Researcher: How does the starting design, a 69-residue minibinder, sit on its target, a Bacteroidota protein of the polyketide cyclase / dehydrase and lipid transport family?

Target: MKIHTSIKINATPQQVWQVLTDFDAYPTWNPFVQSLTGNVKEGERITVKLPGMTFKPVILVFKEHEQLTWLGHLLFKGLFDGEHTFKLEDNGDGTTTFHQSEKFKGLLVGLFKRKLQKDTLPGFEDLNQKLKERVENQT

Starting binder: QSSKSSLLHMQKFLIDQVYEKFADGDVNVEDLEDADDDDDLTEDQKKLRAKIVKYLKKLIKEFDALEQQ

Predicted structure:
């Protein structure tokens, strides 16, 4: 099961990336990720704090100005796993399309399907809008 | 209170229930969270994992039934 959103940001990928990877500032603007700490490098496990929950995903992709992808799980691997992606598409005109997506896999995905479809999309759109506002206010 | 919170609230609820249910066992639930595959787990850890899966499936079905009332 995959959920995907996008938003156009009136800034370059470099400008968007600078805000997206300023993890210490997340508490000031990010409605979803309250903090992200650790060594943000492919293969490394990091700590991500969400409202009321902390988890330790592994970085799958860290490509400067292009993509940040992590893989996390509820309790243990294979139960309910989420591969979360932030991706920057250079529009070639000084603007960026920001993509936010997640792939869901695991034993519990079928039981969560209704909540995933109903609740995840609005949360992604809220983060997308907050990122856009912050980036555009700094440029 | 909000839309994304419903899924996160369920995830938080499930985590809290598992830790409460299995708090007094000889096997630490936290050690399951850090394992990358089955080769990293002892037989006792695999047994605890199976108990947790069974318990979670029951909780989720009960939670869904109450929401549909």
């Amino acid at each position: 099961m995959k959920i995907h959103t996008s938003i156009k940001i009136n800034a370059t990928p470099q400008q968007v990336w600078q805000v997206l990877t300023d993890f210490d500032a997340y508490p000031t603007w990010n409605p979803f990720v309250q903090s992200l700490t650790g060594n943000v490098k492919e293969g490394e496990r990091i700590t991500v704090k969400l409202p009321g929950m902390t988890f330790k995903p592994v970085i799958l992709v860290f490509k400067e100005h292009e993509q940040l992808t992590w893989l996390g799980h509820l309790l243990f691997k294979g139960l309910f796993d989420g591969e979360h992606t932030f991706k920057l598409e250079d529009n070639g005109d000084g603007t960026t399309t920001f993509h936010q997506s997640e792939k869901f896999k695991g034993l519990l995905v079928g039981l969560f399907k209704r909540k995933l479809q109903k609740d995840t999309l609005p949360g992604f759109e809220d983060l997308n809008q907050k990122l856009k506002e912050r980036v555009e206010n700094q440029t | 209170q909000s839309s994304k919170s419903s899924l996160l609230h369920m995830q938080k609820f499930l985590i809290d229930q598992v830790y409460e249910k299995f708090a007094d066992g000889d096997v630490n639930v936290e050690d399951l969270e850090d394992a990358d595959d089955d080769d990293d787990l002892t037989e006792d850890q695999k047994k605890l994992r199976a108990k947790i899966v069974k318990y979670l499936k029951k909780l989720i079905k009960e939670f869904d039934a109450l929401e549909q009332q």

Modeller: The structures and the effect of each mutation are inferred from predictions, not measured. The binder's first helix lies against target Met53, Leu74, Leu75 and Phe112, with hydrogen bonds to Asp119. Its second meets the target loop from His73 to Phe76. Its third covers target Phe76, Leu107, Leu108 and Leu111, ending in a salt bridge to Lys115. This design is the first template for mutations to the binder.

Researcher: What happens with Ser3 to Thr, Gln11 to Glu, Ile15 to Met and Leu32 to Trp?

Modeller: Predicted binding is greatly reduced, and the candidate has no reliable placement. Gln11 and Ile15 lay against target Met53 and Leu74, where burying glutamate's charge could be costly, though no mutation is isolated.

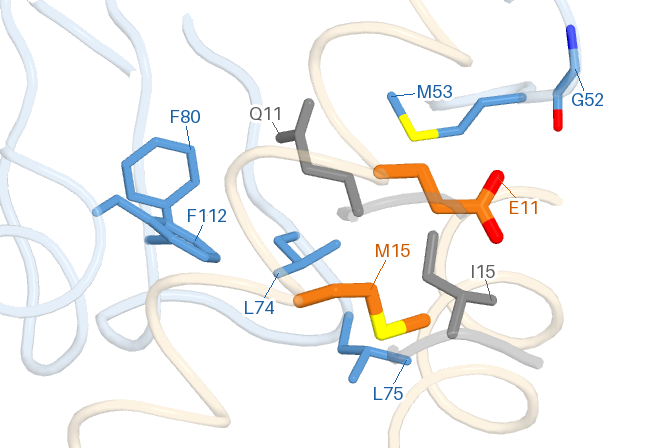
Ile15 to Met and Gln11 to Glu overlaid on the template's pose near target Met53, Leu74 and Leu75, with old side chains gray, new ones orange and target residues blue. In every panel, a dashed line is a polar contact in that particular model; a bond that most other predictions lack is treated as absent in the text.

Researcher: And Ser6 to Asp, Leu32 to Asn, Ile52 to Phe and Asp64 to Lys?

Modeller: These are computed to be highly unfavorable, leaving the pose uncertain. Ser6 hydrogen-bonded to target Asp119, which an aspartate might repel. Polar Asn32 may also suit target Phe76 less than leucine did.

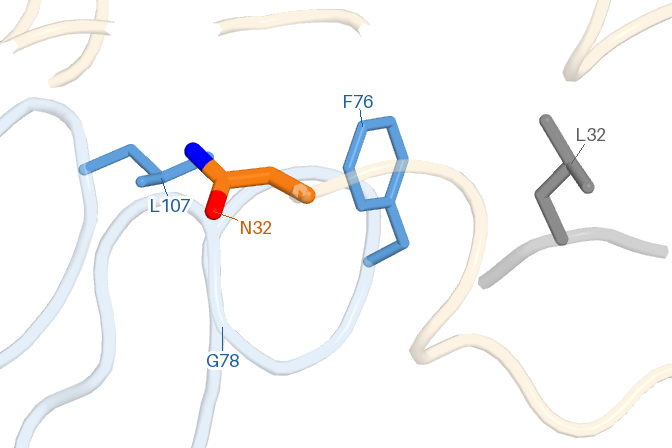
Leu32 to Asn overlaid on the template's pose near target Phe76 and Leu107.

Researcher: What about Ser3 to His, Gln11 to Met, Glu43 to Asp and Arg49 to Gln?

Modeller: Predicted binding is improved, and this candidate becomes the template. Met11 keeps glutamine's contacts with target Met53 and Leu74 and also reaches Phe80. A flexible nonpolar chain plausibly suits that hydrophobic patch, though the mutations share the credit. Gln49 still meets target Phe76, while positions 3 and 43 make no lasting contact.

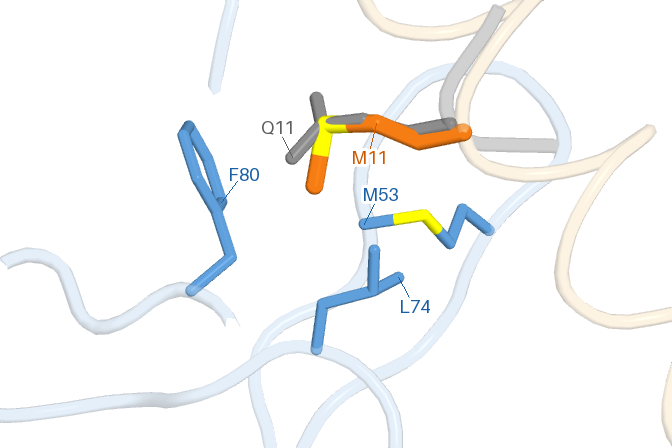
Gln11 to Met beside target Met53, Leu74 and Phe80.

Researcher: How do Asn28 to Ser, Glu33 to Met and Tyr55 to Phe fare?

Modeller: They are predicted to destabilize the complex severely. Met33 touches target Leu75 and Phe76 but lacks the backbone hydrogen bond Glu33 made to His73, and binder Leu32 leaves Phe76. The other positions lie off the interface, so a disturbed grip on this loop may be responsible.

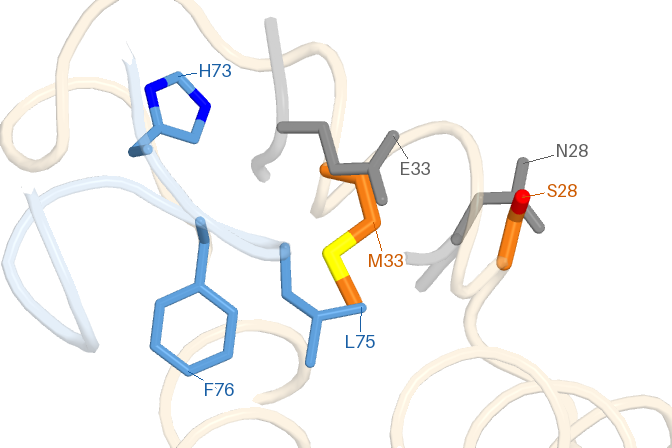
Glu33 to Met and Asn28 to Ser, with target His73, Leu75 and Phe76.

Researcher: What of Lys12 to Arg, Phe13 to Leu, Val18 to Ala and Asp31 to Glu?

Modeller: Predicted binding is sharply reduced. Short Ala18 loses valine's contact with target Leu75, which Arg12 only grazes. The binder shifts, and its Leu7 lets go of target Asp119, suggesting that the first helix is less well seated.

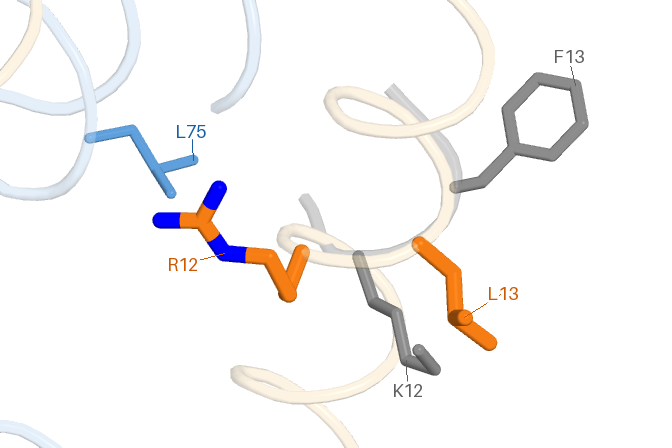
Lys12 to Arg and Phe13 to Leu near target Leu75, with the old binder overlaid on the new pose.

Researcher: And Met10 to Leu, Val53 to Thr and Leu56 to Ala?

Modeller: Together they are predicted to stabilize the complex, giving a new template. Leu10 retains target Phe112 and Lys115. Thr53 trades target Phe76 for Leu79 and keeps Leu107, while Ala56 gives up Leu79 and keeps Leu108. Binder Tyr19 now reaches target Leu75, and binder Lys57 reaches Leu108. The smaller residue at 56 may let the helices settle closer, but it is not tested alone.

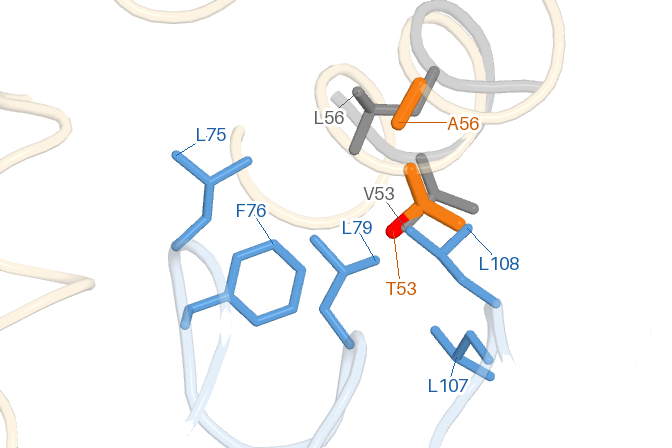
Val53 to Thr and Leu56 to Ala among target Phe76, Leu79, Leu107 and Leu108.

Researcher: What follows from Leu7 to Tyr, Val18 to Tyr, Tyr19 to Ile and Gln49 to Lys?

Modeller: The candidate is computed to be very unfavorable, with no dependable pose. Leu7 nestled among target Phe112, Lys115, Leu116 and Asp119, and Val18 and Tyr19 covered target Leu75. The new tyrosines may crowd both sites.

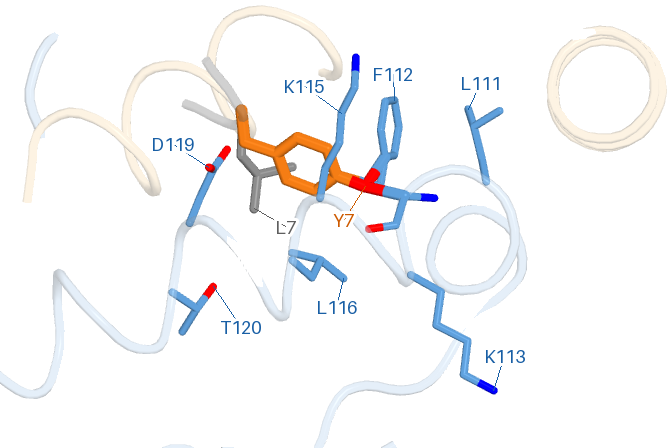
Leu7 to Tyr near target Phe112, Lys115, Leu116 and Asp119.

Researcher: How about Asp26 to Pro, Glu33 to Met and Ala35 to Leu?

Modeller: Predicted binding is reduced. Met33 again lacks the backbone hydrogen bond to target His73, and the one to Leu75 goes too. Binder Tyr19 slips off Leu75, while Leu35 merely brushes target Arg45. Since these bonds use the main chain, methionine may act by repositioning it.

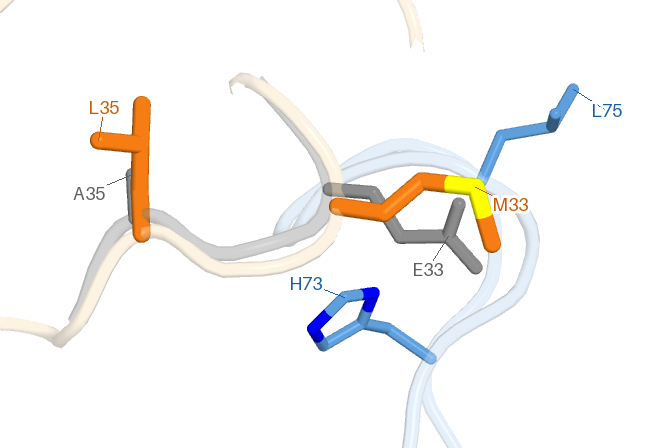
Glu33 to Met and Ala35 to Leu, with target His73 and Leu75.

Researcher: And Lys4 to Arg, Leu7 to Lys and Asp36 to Tyr?

Modeller: A large destabilization of the complex is predicted, with no settled placement. Lys7 would put a charge where leucine met target Phe112 and Leu116, and Tyr36 cannot reproduce aspartate's salt bridge to target Arg45. Either could matter.

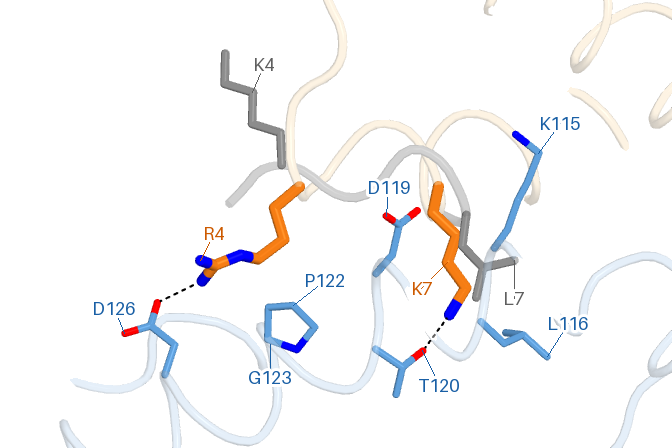
Leu7 to Lys and Lys4 to Arg near target Lys115, Leu116 and Asp119.

Researcher: What do Leu10 to Lys, Ile52 to Ala and Lys61 to Glu do?

Modeller: Predicted binding is much reduced, and the pose is unresolved. Leu10 rested against target Phe112 and Lys115, where another positive charge seems ill suited. Ala52 also offers target Phe76 less surface than isoleucine did.

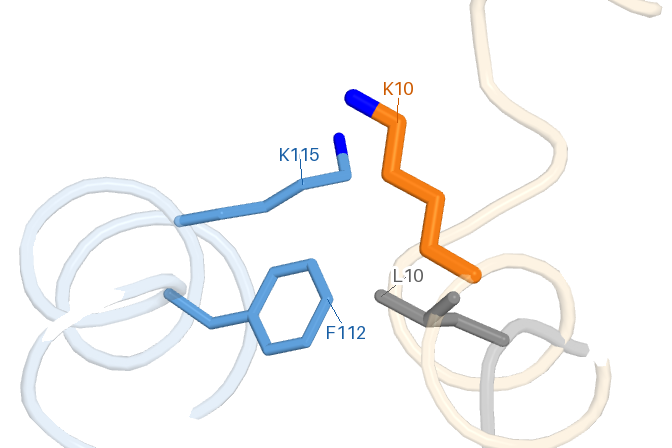
Leu10 to Lys beside target Phe112 and Lys115.

Researcher: What about Glu33 to Arg, Lys57 to Leu and Asp64 to Pro?

Modeller: This set is computed to be strongly unfavorable. Arg33 preserves the backbone bonds and adds a hydrogen bond to target Thr54, and Leu57 keeps target Leu108 and Leu111. However, Pro64 loses aspartate's salt bridge to target Lys115, and binder Phe63 and Glu67 disengage from that lysine too. Proline probably distorts the helix end.

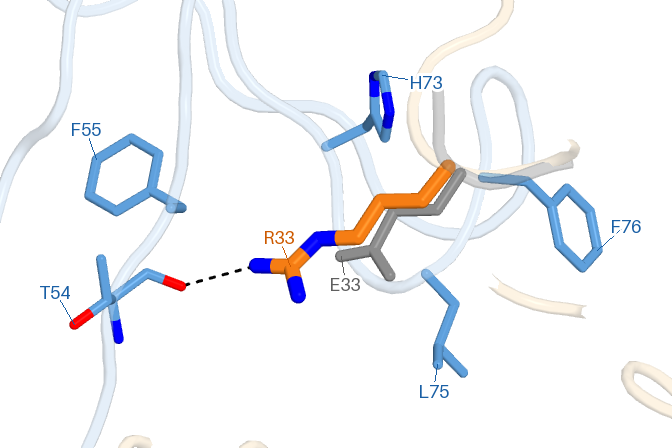
Glu33 to Arg near target Thr54, His73 and Leu75.

Researcher: And Leu7 to Val, Leu32 to Phe, Asp38 to Ser and Gln49 to Arg?

Modeller: These are predicted to destabilize the complex. Shorter Val7 no longer reaches target Leu116, and binder Asp36 loses its salt bridge to target Arg45. Phe32 and Arg49 both touch target Phe76, which apparently does not compensate.

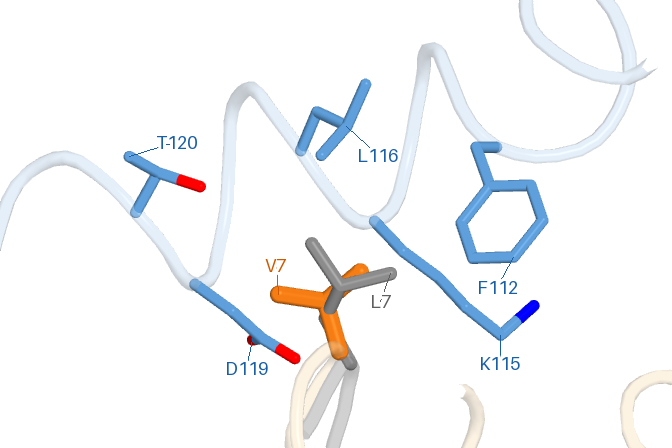
Leu7 to Val near target Phe112, Leu116 and Asp119.

Researcher: How do Leu7 to Phe, Tyr19 to Ala, Glu33 to Ser and Asp64 to Pro turn out?

Modeller: Predicted binding is heavily reduced. Phe7 gains target Phe80 but leaves Lys115, and Pro64 again forfeits its salt bridge. Ser33 still hydrogen-bonds to the target loop, yet binder positions 15, 19 and 33 all lose their packing against target Leu75. Uncovering that leucine may contribute.

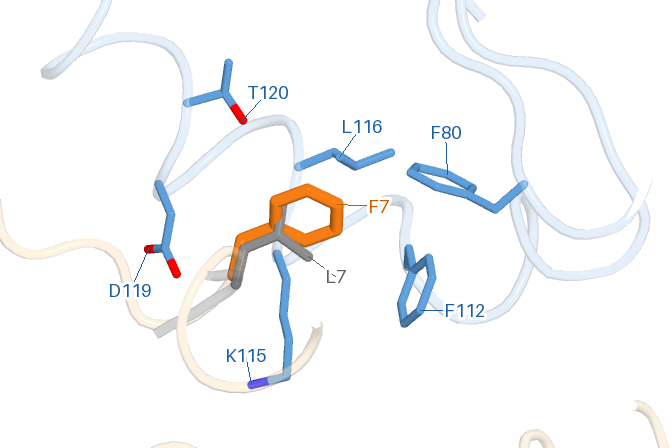
Leu7 to Phe among target Phe80, Phe112, Lys115 and Leu116.

Researcher: What of Ile15 to Val, Asp64 to Glu and Glu67 to Pro?

Modeller: The combination is computed to be unfavorable. Val15 keeps target Leu74 and Leu75, and Glu64 keeps the salt bridge to target Lys115. Pro67 loses its own bridge to that lysine and could fray the helix, making it the likeliest cause.

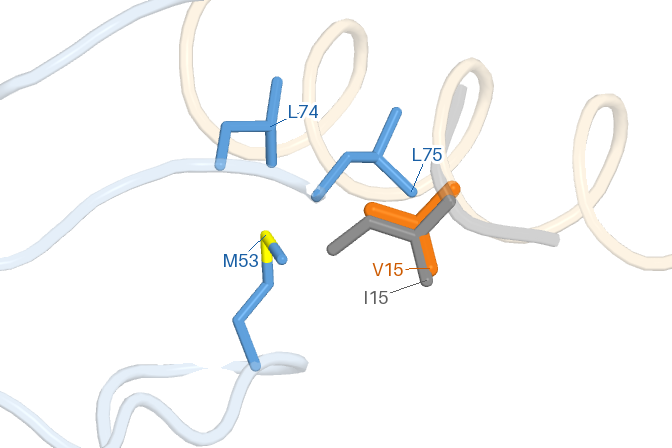
Ile15 to Val near target Met53, Leu74 and Leu75.

Researcher: And Leu32 to His, Lys57 to Gly, Ile60 to Pro and Glu67 to Met?

Modeller: They are predicted to destabilize the complex greatly, leaving no trustworthy pose. Glycine and proline could break the third helix where Lys57 and Ile60 covered target Leu108 and Leu111. Met67 also has no charge to pair with target Lys115.

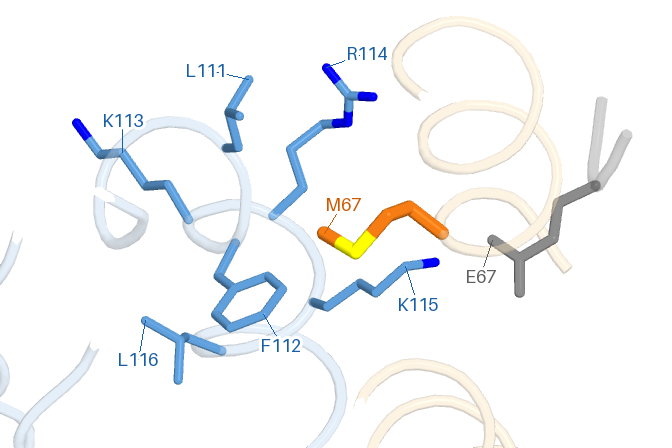
Glu67 to Met overlaid on the template's pose near target Arg114 and Lys115.

Researcher: What happens with Met11 to Val, Gln49 to Trp and Glu67 to Asp?

Modeller: Predicted binding is far weaker, and the placement is uncertain. Valine may be too short to span target Met53, Leu74 and Phe80 as methionine did. Trp49 could also crowd target Phe76, and Asp67 has less reach toward target Lys115.

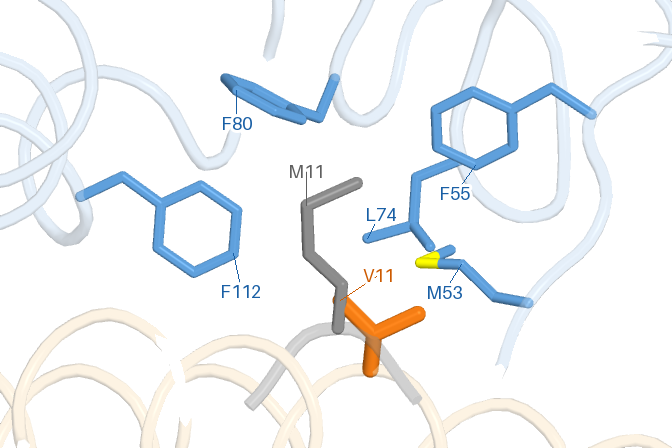
Met11 to Val overlaid on the template's pose near target Met53, Leu74 and Phe80.

Researcher: Which design comes out best overall?

Modeller: The template carrying Ser3 to His, Met10 to Leu, Gln11 to Met, Glu43 to Asp, Arg49 to Gln, Val53 to Thr and Leu56 to Ala. Its predicted binding is greatly improved over the start, and its interface is modelled with confidence.

Final binder: QSHKSSLLHLMKFLIDQVYEKFADGDVNVEDLEDADDDDDLTDDQKKLQAKITKYAKKLIKEFDALEQQ

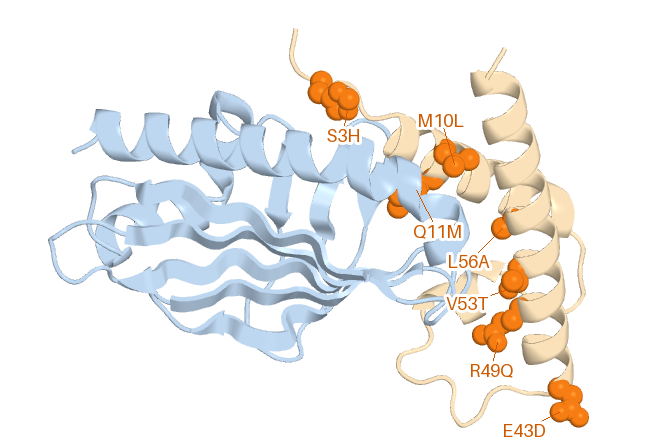
The final complex, with the target pale blue, the binder pale orange and side chains that differ from the start as orange spheres.

Researcher: So what does this target want from a binder?

Modeller: The predictions favor a hydrophobic core with polar anchors around it, although mutations always come in groups, so individual preferences are inferred. On the binder's first helix, that means leucines at 7 and 10 against target Phe112, methionine at 11 reaching Phe80, and Ile15, Val18 and Tyr19 covering Leu75. On the third, Gln49 and Ile52 meet target Phe76, while compact Thr53 and Ala56, with Lys57 and Ile60, fit the surface formed by Leu79, Leu107, Leu108 and Leu111.

Around the edge, the predictions favor binder Ser6 bonding to target Asp119, the backbone of binder Glu33 holding target His73 and Leu75, and acidic residues at binder positions 36, 64 and 67 facing target Arg45 and Lys115. They disfavor charges at binder positions 7, 10 and 11, resizing Leu7, methionine at 33, uncovering target Leu75, and proline in the binder's third helix.